# Mutating a minibinder against ClpS

A cysteine set in a loop between two phenylalanines is the most distinctive residue of this site on ClpS, a Clp protease adaptor from an Acidobacteriota bacterium. The binder is a 68-residue miniprotein with three helices.

Target: MTQTITRKEREDRSLEEKAPLFNVVLLNDDDHSYDYVIEMLQKIFCFSWQQAYDHAVEVDFTGRTILITCGLEEAQFARDQVHSYGVDHRIPHCRGSMSAIIEPAEPSAS

Starting binder: MFFFANFSPEEMAKFLRFNYRVAEQYGDEDAAELFANILELLEESGGDSDAVEKIRYILKEILLKRQQ

Computed backbone of the complex, before any changes:
């Protein structure tokens, strides 16, 4: 069966190519306090206290939270800011910043 | 200590665009408008030192209000 690669198939893909989006995901660890997470999220993302708290709860309970969905350049900026924020001085064994990852934002959740 | 205290004009622009995107995603229209206006100030100034200083002051006030 010959593959039908038509201009209509390319046009259907154009919505996906026009603005590929990425999730910036904060990952849980045991080395950072709630106060650290809230403070970091408020300073990097300019979240309100409530928004930052909601993310802190979600990452604590589920292991991850999506902070923003955006283009690759902004996603890289956000990840770099999280990785450069610093240690939690409230926790003596803390060795560095929290971890964030970038993943493709896929609409296939259905 | 505020994260943006030592940003170059280019770094400041990235920070402002990023935070505009964040505000937009979370439906915070007031914040989105604020960041868009600040970014316009920076771009129109060409990164002038007086403009950057004013922007740092504005951002400091925003963050202080949000940290409550």
């Amino acid at each position: 069966m010959t593959q039908t690669i038509t201009r209509k198939e390319r046009e259907d893909r154009s919505l996906e190519e026009k603005a590929p989006l990425f999730n910036v995901v904060l990952l849980n660890d045991d080395d950072h306090s709630y106060d650290y997470v809230i403070e970091m999220l408020q300073k990097i993302f300019c979240f309100s206290w409530q928004q930052a708290y909601d993310h802190a709860v979600e990452v604590d309970f589920t292991g991850r939270t999506i902070l923003i969905t955006c283009g690759l350049e902004e996603a890289q900026f956000a990840r770099d800011q999280v990785h450069s924020y610093g240690v939690d001085h409230r926790i003596p064994h803390c060795r560095g910043s929290m971890s964030a990852i970038i993943e493709p934002a896929e609409p296939s959740a259905s | 200590m505020f994260f943006f205290a030592n940003f170059s004009p280019e770094e400041m622009a990235k920070f402002l665009r990023f935070n505009y995107r964040v505000a937009e995603q979370y439906g915070d229209e007031d914040a989105a408008e604020l960041f868009a206006n600040i970014l316009e100030l920076l771009e129109e100034s060409g990164g002038d030192s007086d403009a950057v200083e004013k922007i740092r002051y504005i951002l400091k006030e925003i963050l202080l209000k949000r940290q409550q």

All structures and effects here come from computation, not from experiment. Each round mutates the parent, meaning the best design so far, and is compared with it. Mutations always refer to the binder. The starting design has no reliably predicted position on the target, so there are no initial contacts to describe.

## Round 1: K14A and Q67A

With K14A in helix 1 and Q67A in helix 3, predicted binding is weaker. Two long polar side chains shrink to methyl groups, but neither design docks convincingly, so the loss cannot be traced to a contact.

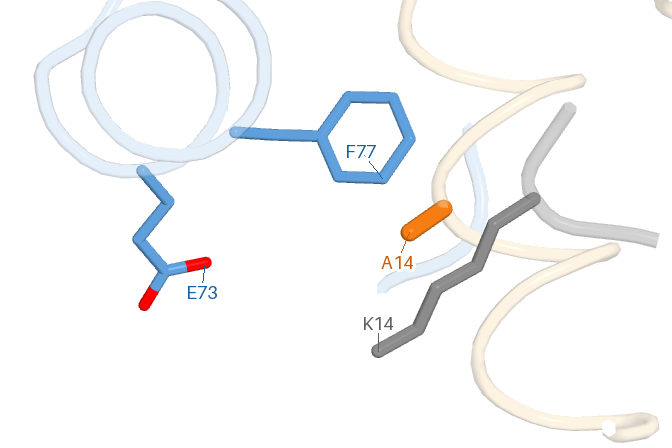
K14A is shown near target Glu73 and Phe77, with the old side chain gray, the new one orange and target residues blue. The close-ups each come from a single predicted structure, whose polar contacts are dashed; only those that persist from model to model count as bonds in the text.

## Round 2: Q25T and Y26A

The helix 1 pair Q25T and Y26A scores below the parent. It shortens an amide side chain and removes an aromatic ring, and the placement remains uncertain.

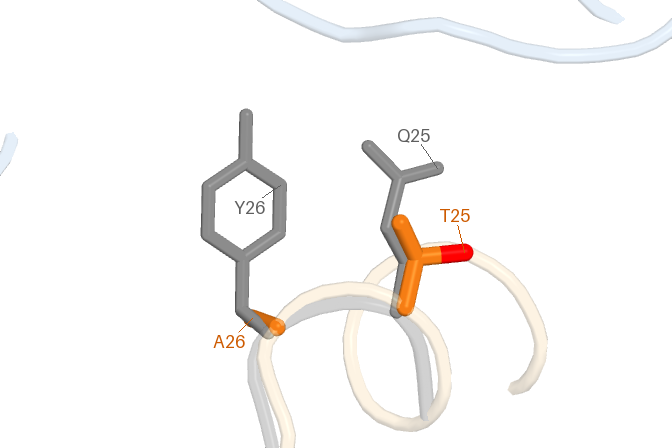
Y26A and Q25T are shown with the old binder laid onto the new pose and no target residue close enough to draw.

## Round 3: F18H, N19H and L63A

Combining F18H, N19H and L63A is predicted to be harmful. Helix 1 gains two imidazoles and helix 3 loses a leucine, so there is less hydrophobic surface to bury, though no dependable pose links that to the result.

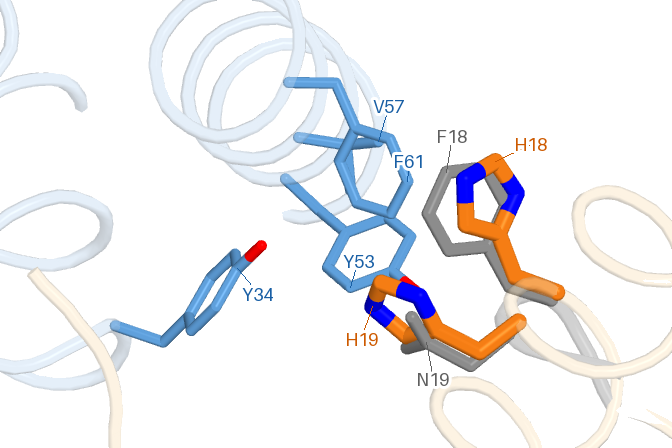
F18H and N19H are shown near target Tyr34, Tyr53, Val57 and Phe61, with the old binder laid onto the new pose.

## Round 4: F15Y and Y26V

F15Y with Y26V leaves predicted binding about the same. One ring in helix 1 gains a hydroxyl and another gives way to a small branched side chain, without settling the binder on the target. The parent stays.

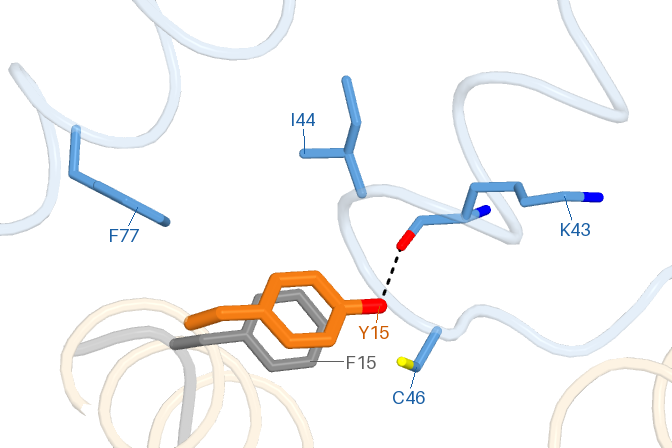
F15Y is shown with target Lys43, Ile44, Cys46 and Phe77.

## Round 5: Q25L and Y26N

The variant carrying Q25L and Y26N is predicted to bind more weakly. Position 25 turns aliphatic and position 26 becomes a small amide, and again the model is too uncertain to say why it suffers.

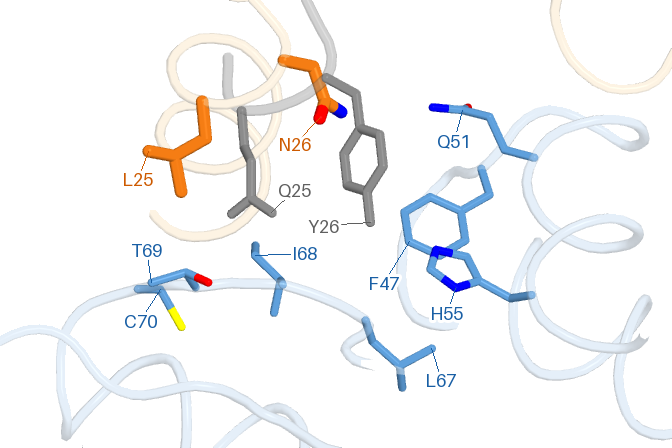
Q25L and Y26N are shown near target Phe47, His55, Leu67, Ile68 and Thr69.

## Round 6: V22W and Q25Y

V22W and Q25Y together are predicted to diminish binding. Two large aromatics, a turn apart on helix 1, offer more surface but produce no credible docking.

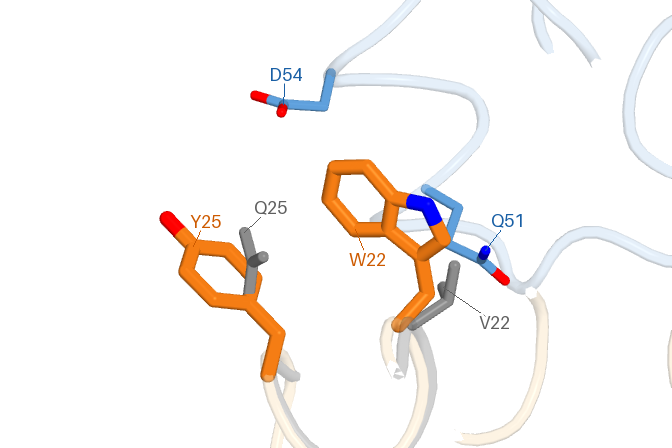
V22W and Q25Y are shown near target Gln51 and Asp54, with the old binder laid onto the new pose.

## Round 7: K14Y and L63I

For K14Y and L63I, predicted binding is essentially unchanged. Helix 1 trades a charge for a ring, and helix 3 swaps leucine for its isomer. The pose is still unresolved, and the starting design remains the parent.

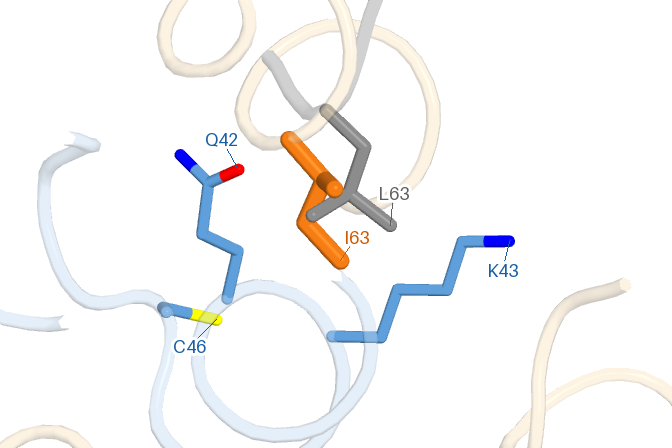
L63I is shown with target Gln42, Lys43 and Cys46.

## Round 8: F15H and Q67A

F15H paired with Q67A is predicted to bind far more tightly, and becomes the parent. The binder now has a well-defined pose. Its His15, in helix 1, packs against target Phe77 and hydrogen-bonds to target Gln81, while its Ala67 only grazes target Gln42.

Those two partners of His15 lie a turn apart on one helix, and an imidazole may suit them because it offers both a flat face and polar nitrogens, whereas phenylalanine has only the face. Q67A also appeared in the round 1 loss, which makes His15 the more tempting explanation, but neither mutation is tested alone.

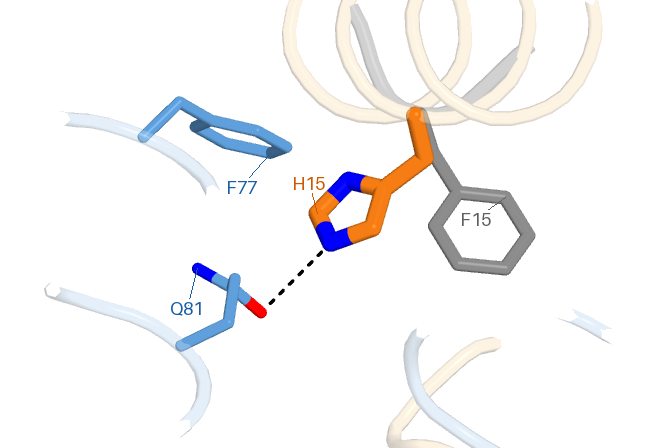
F15H is shown with target Phe77 and Gln81, with the old binder laid onto the new pose.

## Round 9: A31L and R66Q

Predicted binding is much stronger with A31L and R66Q, and both are carried forward. In helix 2, Ala31 had no consistent contact, and Leu31 just reaches target Cys46. In helix 3, Arg66 packed against that cysteine and hydrogen-bonded to its backbone, and Gln66 does both as well. It gives up a backbone hydrogen bond to target Gln42, but adds packing against target Ser48 and a main-chain hydrogen bond with target Trp49.

A shorter, neutral amide may fit this loop more closely, although Leu31 could share the credit. The gain comes even though binder Arg21 loses its salt bridge to target Glu16.

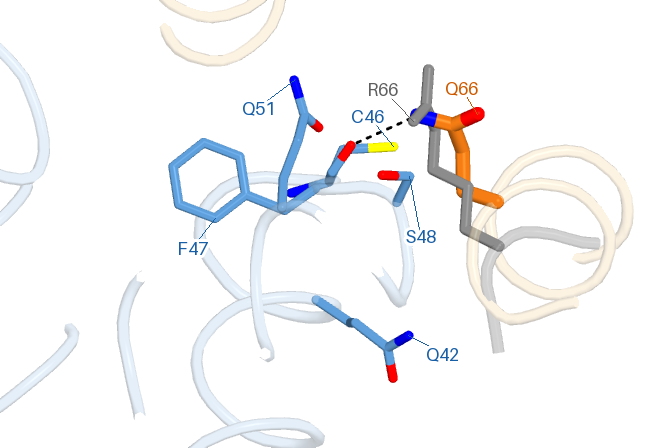
R66Q is shown with target Gln42, Cys46, Phe47, Ser48 and Gln51.

## Round 10: F3D and Y26A

F3D plus Y26A scores below the parent. Position 3, in the binder's N-terminal loop, makes no lasting contact as either residue. Binder Tyr26, however, laid its ring against target Phe47 and hydrogen-bonded to target His55 and the backbone of target Leu67. Ala26 can do none of this and merely brushes target Gln51, which makes it the likelier cause.

Binder Gln25 and Gln66 also lose packing on target Ile68 and Cys46, respectively. New contacts from binder Phe2 and Asn19 evidently do not compensate.

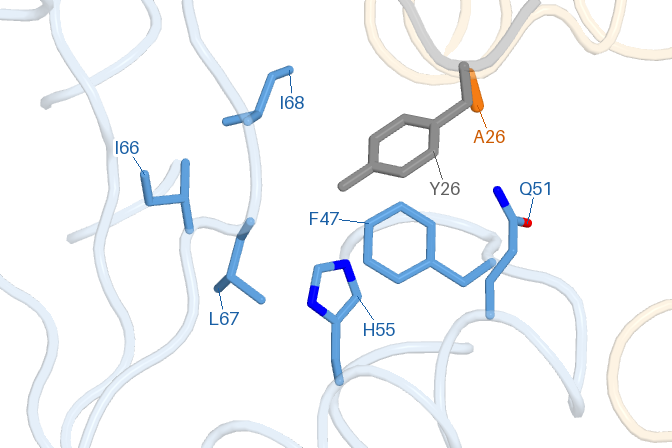
Y26A is shown with target Phe47, Gln51, His55, Ile66, Leu67 and Ile68.

## Round 11: Y26A and A67L

Y26A together with A67L is predicted to be very harmful. The tyrosine's packing and both of its hydrogen bonds disappear again. Binder Leu67 packs against target Gln42, which Ala67 scarcely touched, but binder Leu63 comes off target Cys46 and binder Gln66 loses its main-chain bond with target Trp49. The extra bulk may unsettle the end of helix 3, compounding the loss of the tyrosine.

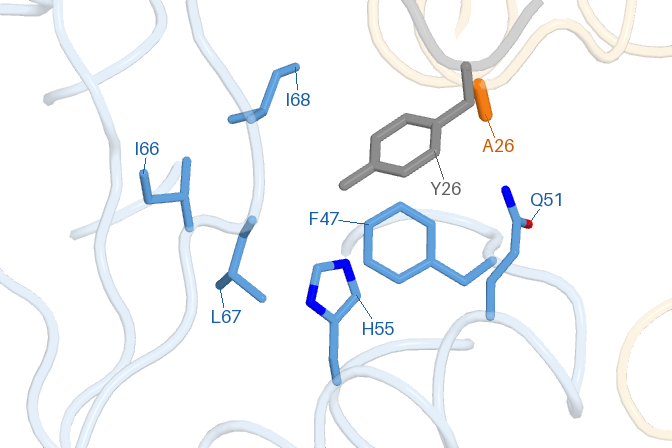
Y26A is shown amid target Phe47, Gln51, His55 and Leu67.

## Round 12: M1L and L31Y

M1L and L31Y are predicted to diminish binding sharply. Binder Met1 lay against target Lys43, a contact Leu1 does not keep, while Tyr31 skims target Cys46 much as Leu31 did. Binder Gln66 regains a backbone hydrogen bond to target Gln42, and binder Leu63 leaves the cysteine. A ring at 31 may crowd this region, but such modest contact changes do not explain so large a drop.

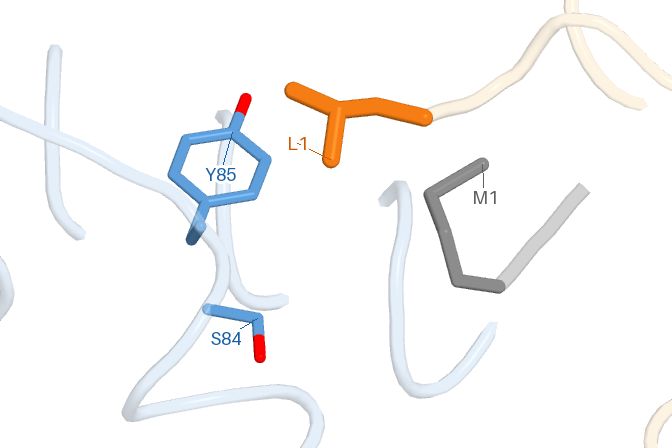
M1L is shown near target Ser84 and Tyr85, with the old binder laid onto the new pose.

## Round 13: F2M, F18T and L63F

The triple mutant F2M, F18T and L63F scores far below the parent, and its pose is no longer trustworthy. Binder Phe2 hardly touched target Lys43, but binder Phe18 sat in a hydrophobic patch made by target Ile44, Phe45, Phe77 and Ala78. Threonine is small, polar and a poor helix former, so it probably leaves that patch underfilled. Phe63 also puts a rigid ring where the binder's leucine met target Cys46, and either change could be responsible.

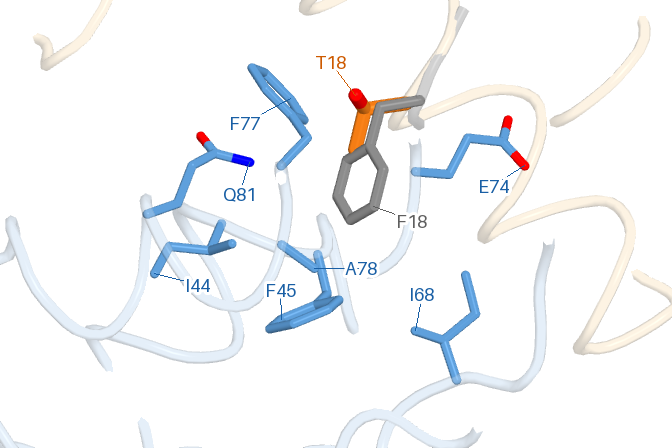
F18T is shown with target Ile44, Phe45, Phe77 and Ala78, with the variant laid onto the earlier design's pose.

## Round 14: N19H, F35Y and I62V

With N19H, F35Y and I62V, predicted binding is far weaker, and the docking becomes uncertain. All three parent residues border target Cys46, one from each helix: Phe35 packs against it, while Asn19 and Ile62 touch it lightly. Enlarging two and trimming the third may spoil the fit around the loop, but their effects cannot be separated.

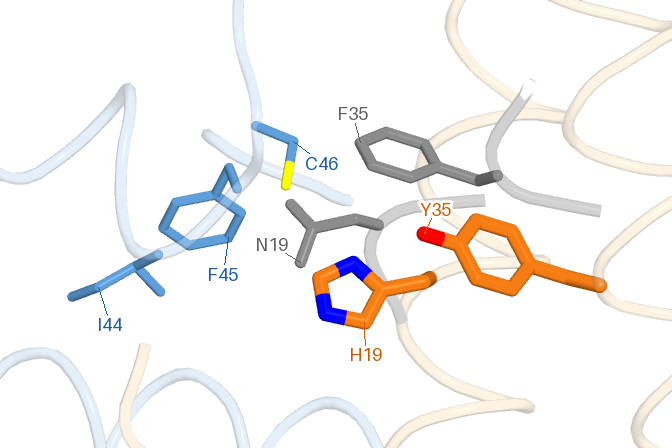
N19H and F35Y are shown with target Ile44, Phe45 and Cys46.

## Round 15: K14D, V22L and L63Y

The combination of K14D, V22L and L63Y is predicted to bind much more weakly, and has no reliable pose. In the parent, Lys14 rests against target Phe77, Val22 nestles among target Phe45, Phe47 and Ile68, and Leu63 meets target Cys46. Aspartate lacks lysine's long aliphatic stem, leucine may overfill the valine's space, and tyrosine again brings a ring to position 63. Any of these could contribute.

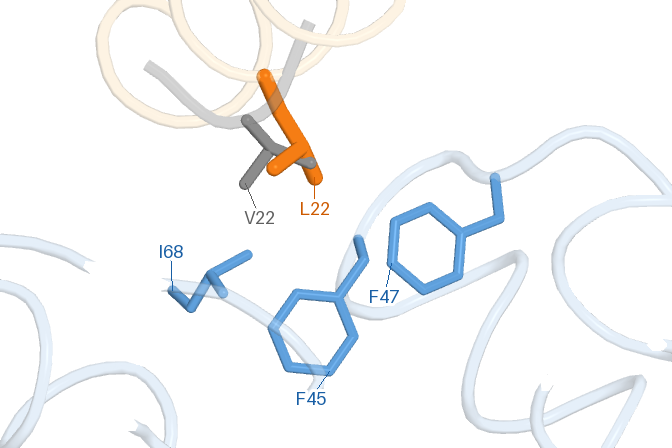
V22L is shown with target Phe45, Phe47 and Ile68.

## Round 16: M1S, H15Y and F18L

M1S, H15Y and F18L are predicted to boost binding, giving a new parent. The pose shifts, and binder Ser1 lacks methionine's contact with target Lys43. Binder Tyr15 stays against target Phe77, but trades histidine's hydrogen bond to target Gln81 for one to the backbone of target Lys43, and adds packing on target Ile44. Binder Leu18 gives up Ile44 while keeping target Phe45, Phe77 and Ala78 covered, so this position seems to need hydrophobic bulk more than a ring.

Binder Phe3 now packs against target Ile44 and Gln81, and binder Phe7 against target Phe77. Binder Arg21 and Gln25 lose packing on target Glu74 and Thr69, respectively. The mutations may work as a set, especially since Tyr15 brought no gain in the different background of round 4.

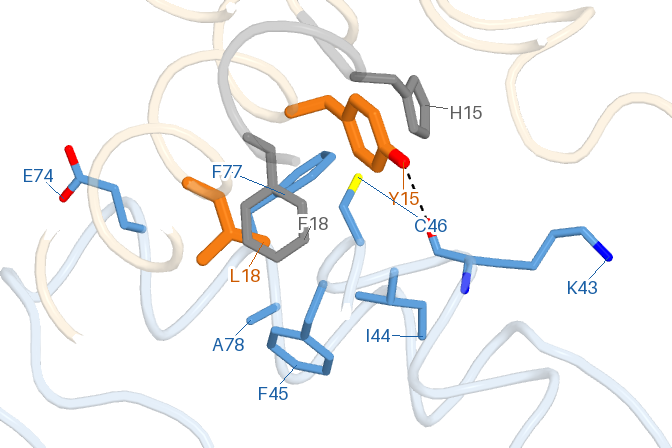
F18L and H15Y are shown with target Lys43, Ile44, Phe45, Phe77 and Ala78.

## Round 17: F3D, Y20R and Q25T

F3D, Y20R and Q25T are predicted to be harmless, scoring about level with the parent, which is kept. Binder Asp3 abandons phenylalanine's contacts with target Lys43, Ile44, Gln81 and Tyr85, and binder Arg20 loses tyrosine's contact with target Ile5. Binder Thr25 still packs against target Ile68, but lacks glutamine's hydrogen bond to the backbone of target Thr69.

As the pose shifts, binder Asn19 loses a hydrogen bond to the target's Cys46 backbone, and binder Arg21 a salt bridge to target Glu16. Binder Phe2, though, takes over target Lys43, Ile44 and Tyr85, which may help to offset the losses.

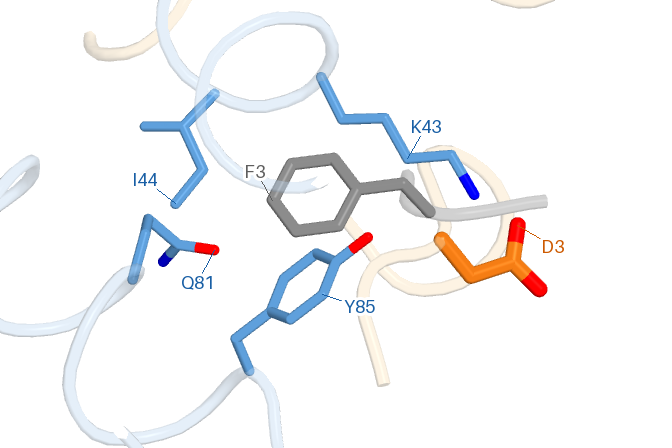
F3D is shown with target Lys43, Ile44, Gln81 and Tyr85.

## What ClpS wants from a binder

The best design comes from round 16 and differs from the start by M1S, F15Y, F18L, A31L, R66Q and Q67A. It has a confidently modelled interface, and its predicted binding is far stronger.

Final binder: SFFFANFSPEEMAKYLRLNYRVAEQYGDEDLAELFANILELLEESGGDSDAVEKIRYILKEILLKQAQ

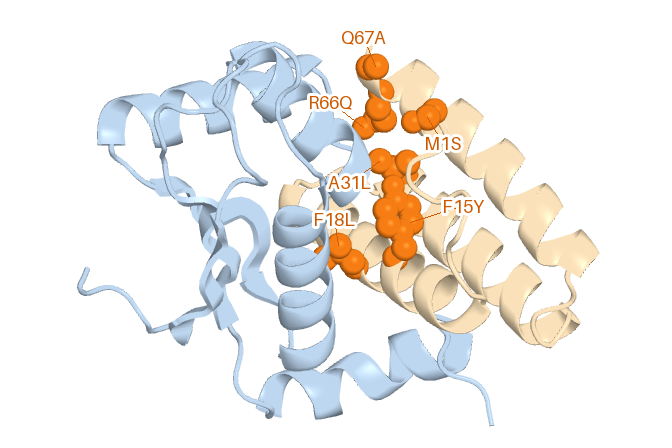
The whole final complex is shown with the target pale blue, the binder pale orange and side chains that differ from the start as orange spheres.

The predictions favor a hydrophobic face on helix 1, with leucine at 18 against target Phe45, Phe77 and Ala78, and a compact valine at 22 among target Phe45, Phe47 and Ile68. On either side they favor rings that can also hydrogen-bond: tyrosine or histidine at 15 against target Phe77, and tyrosine at 26 reaching target Phe47, His55 and the Leu67 backbone.

Around target Cys46, the favored design supplies packing from Phe35 and Leu63, while the amides of Asn19 and Gln66 suit the loop's exposed backbone. At the edge, binder Arg17 and Arg21 pair with target Glu9, Arg21 also with target Glu16, and binder Glu24 with target Arg13, although no round tests those charges directly. The binder's contacts at 3, 20 and 25 appear more negotiable.

Since mutations always came in groups, the cautions are inferences too. The predictions argue against stripping position 26 to alanine, putting a polar residue at 18, placing rings at 31 or 63, or adding bulk at 22 or 67.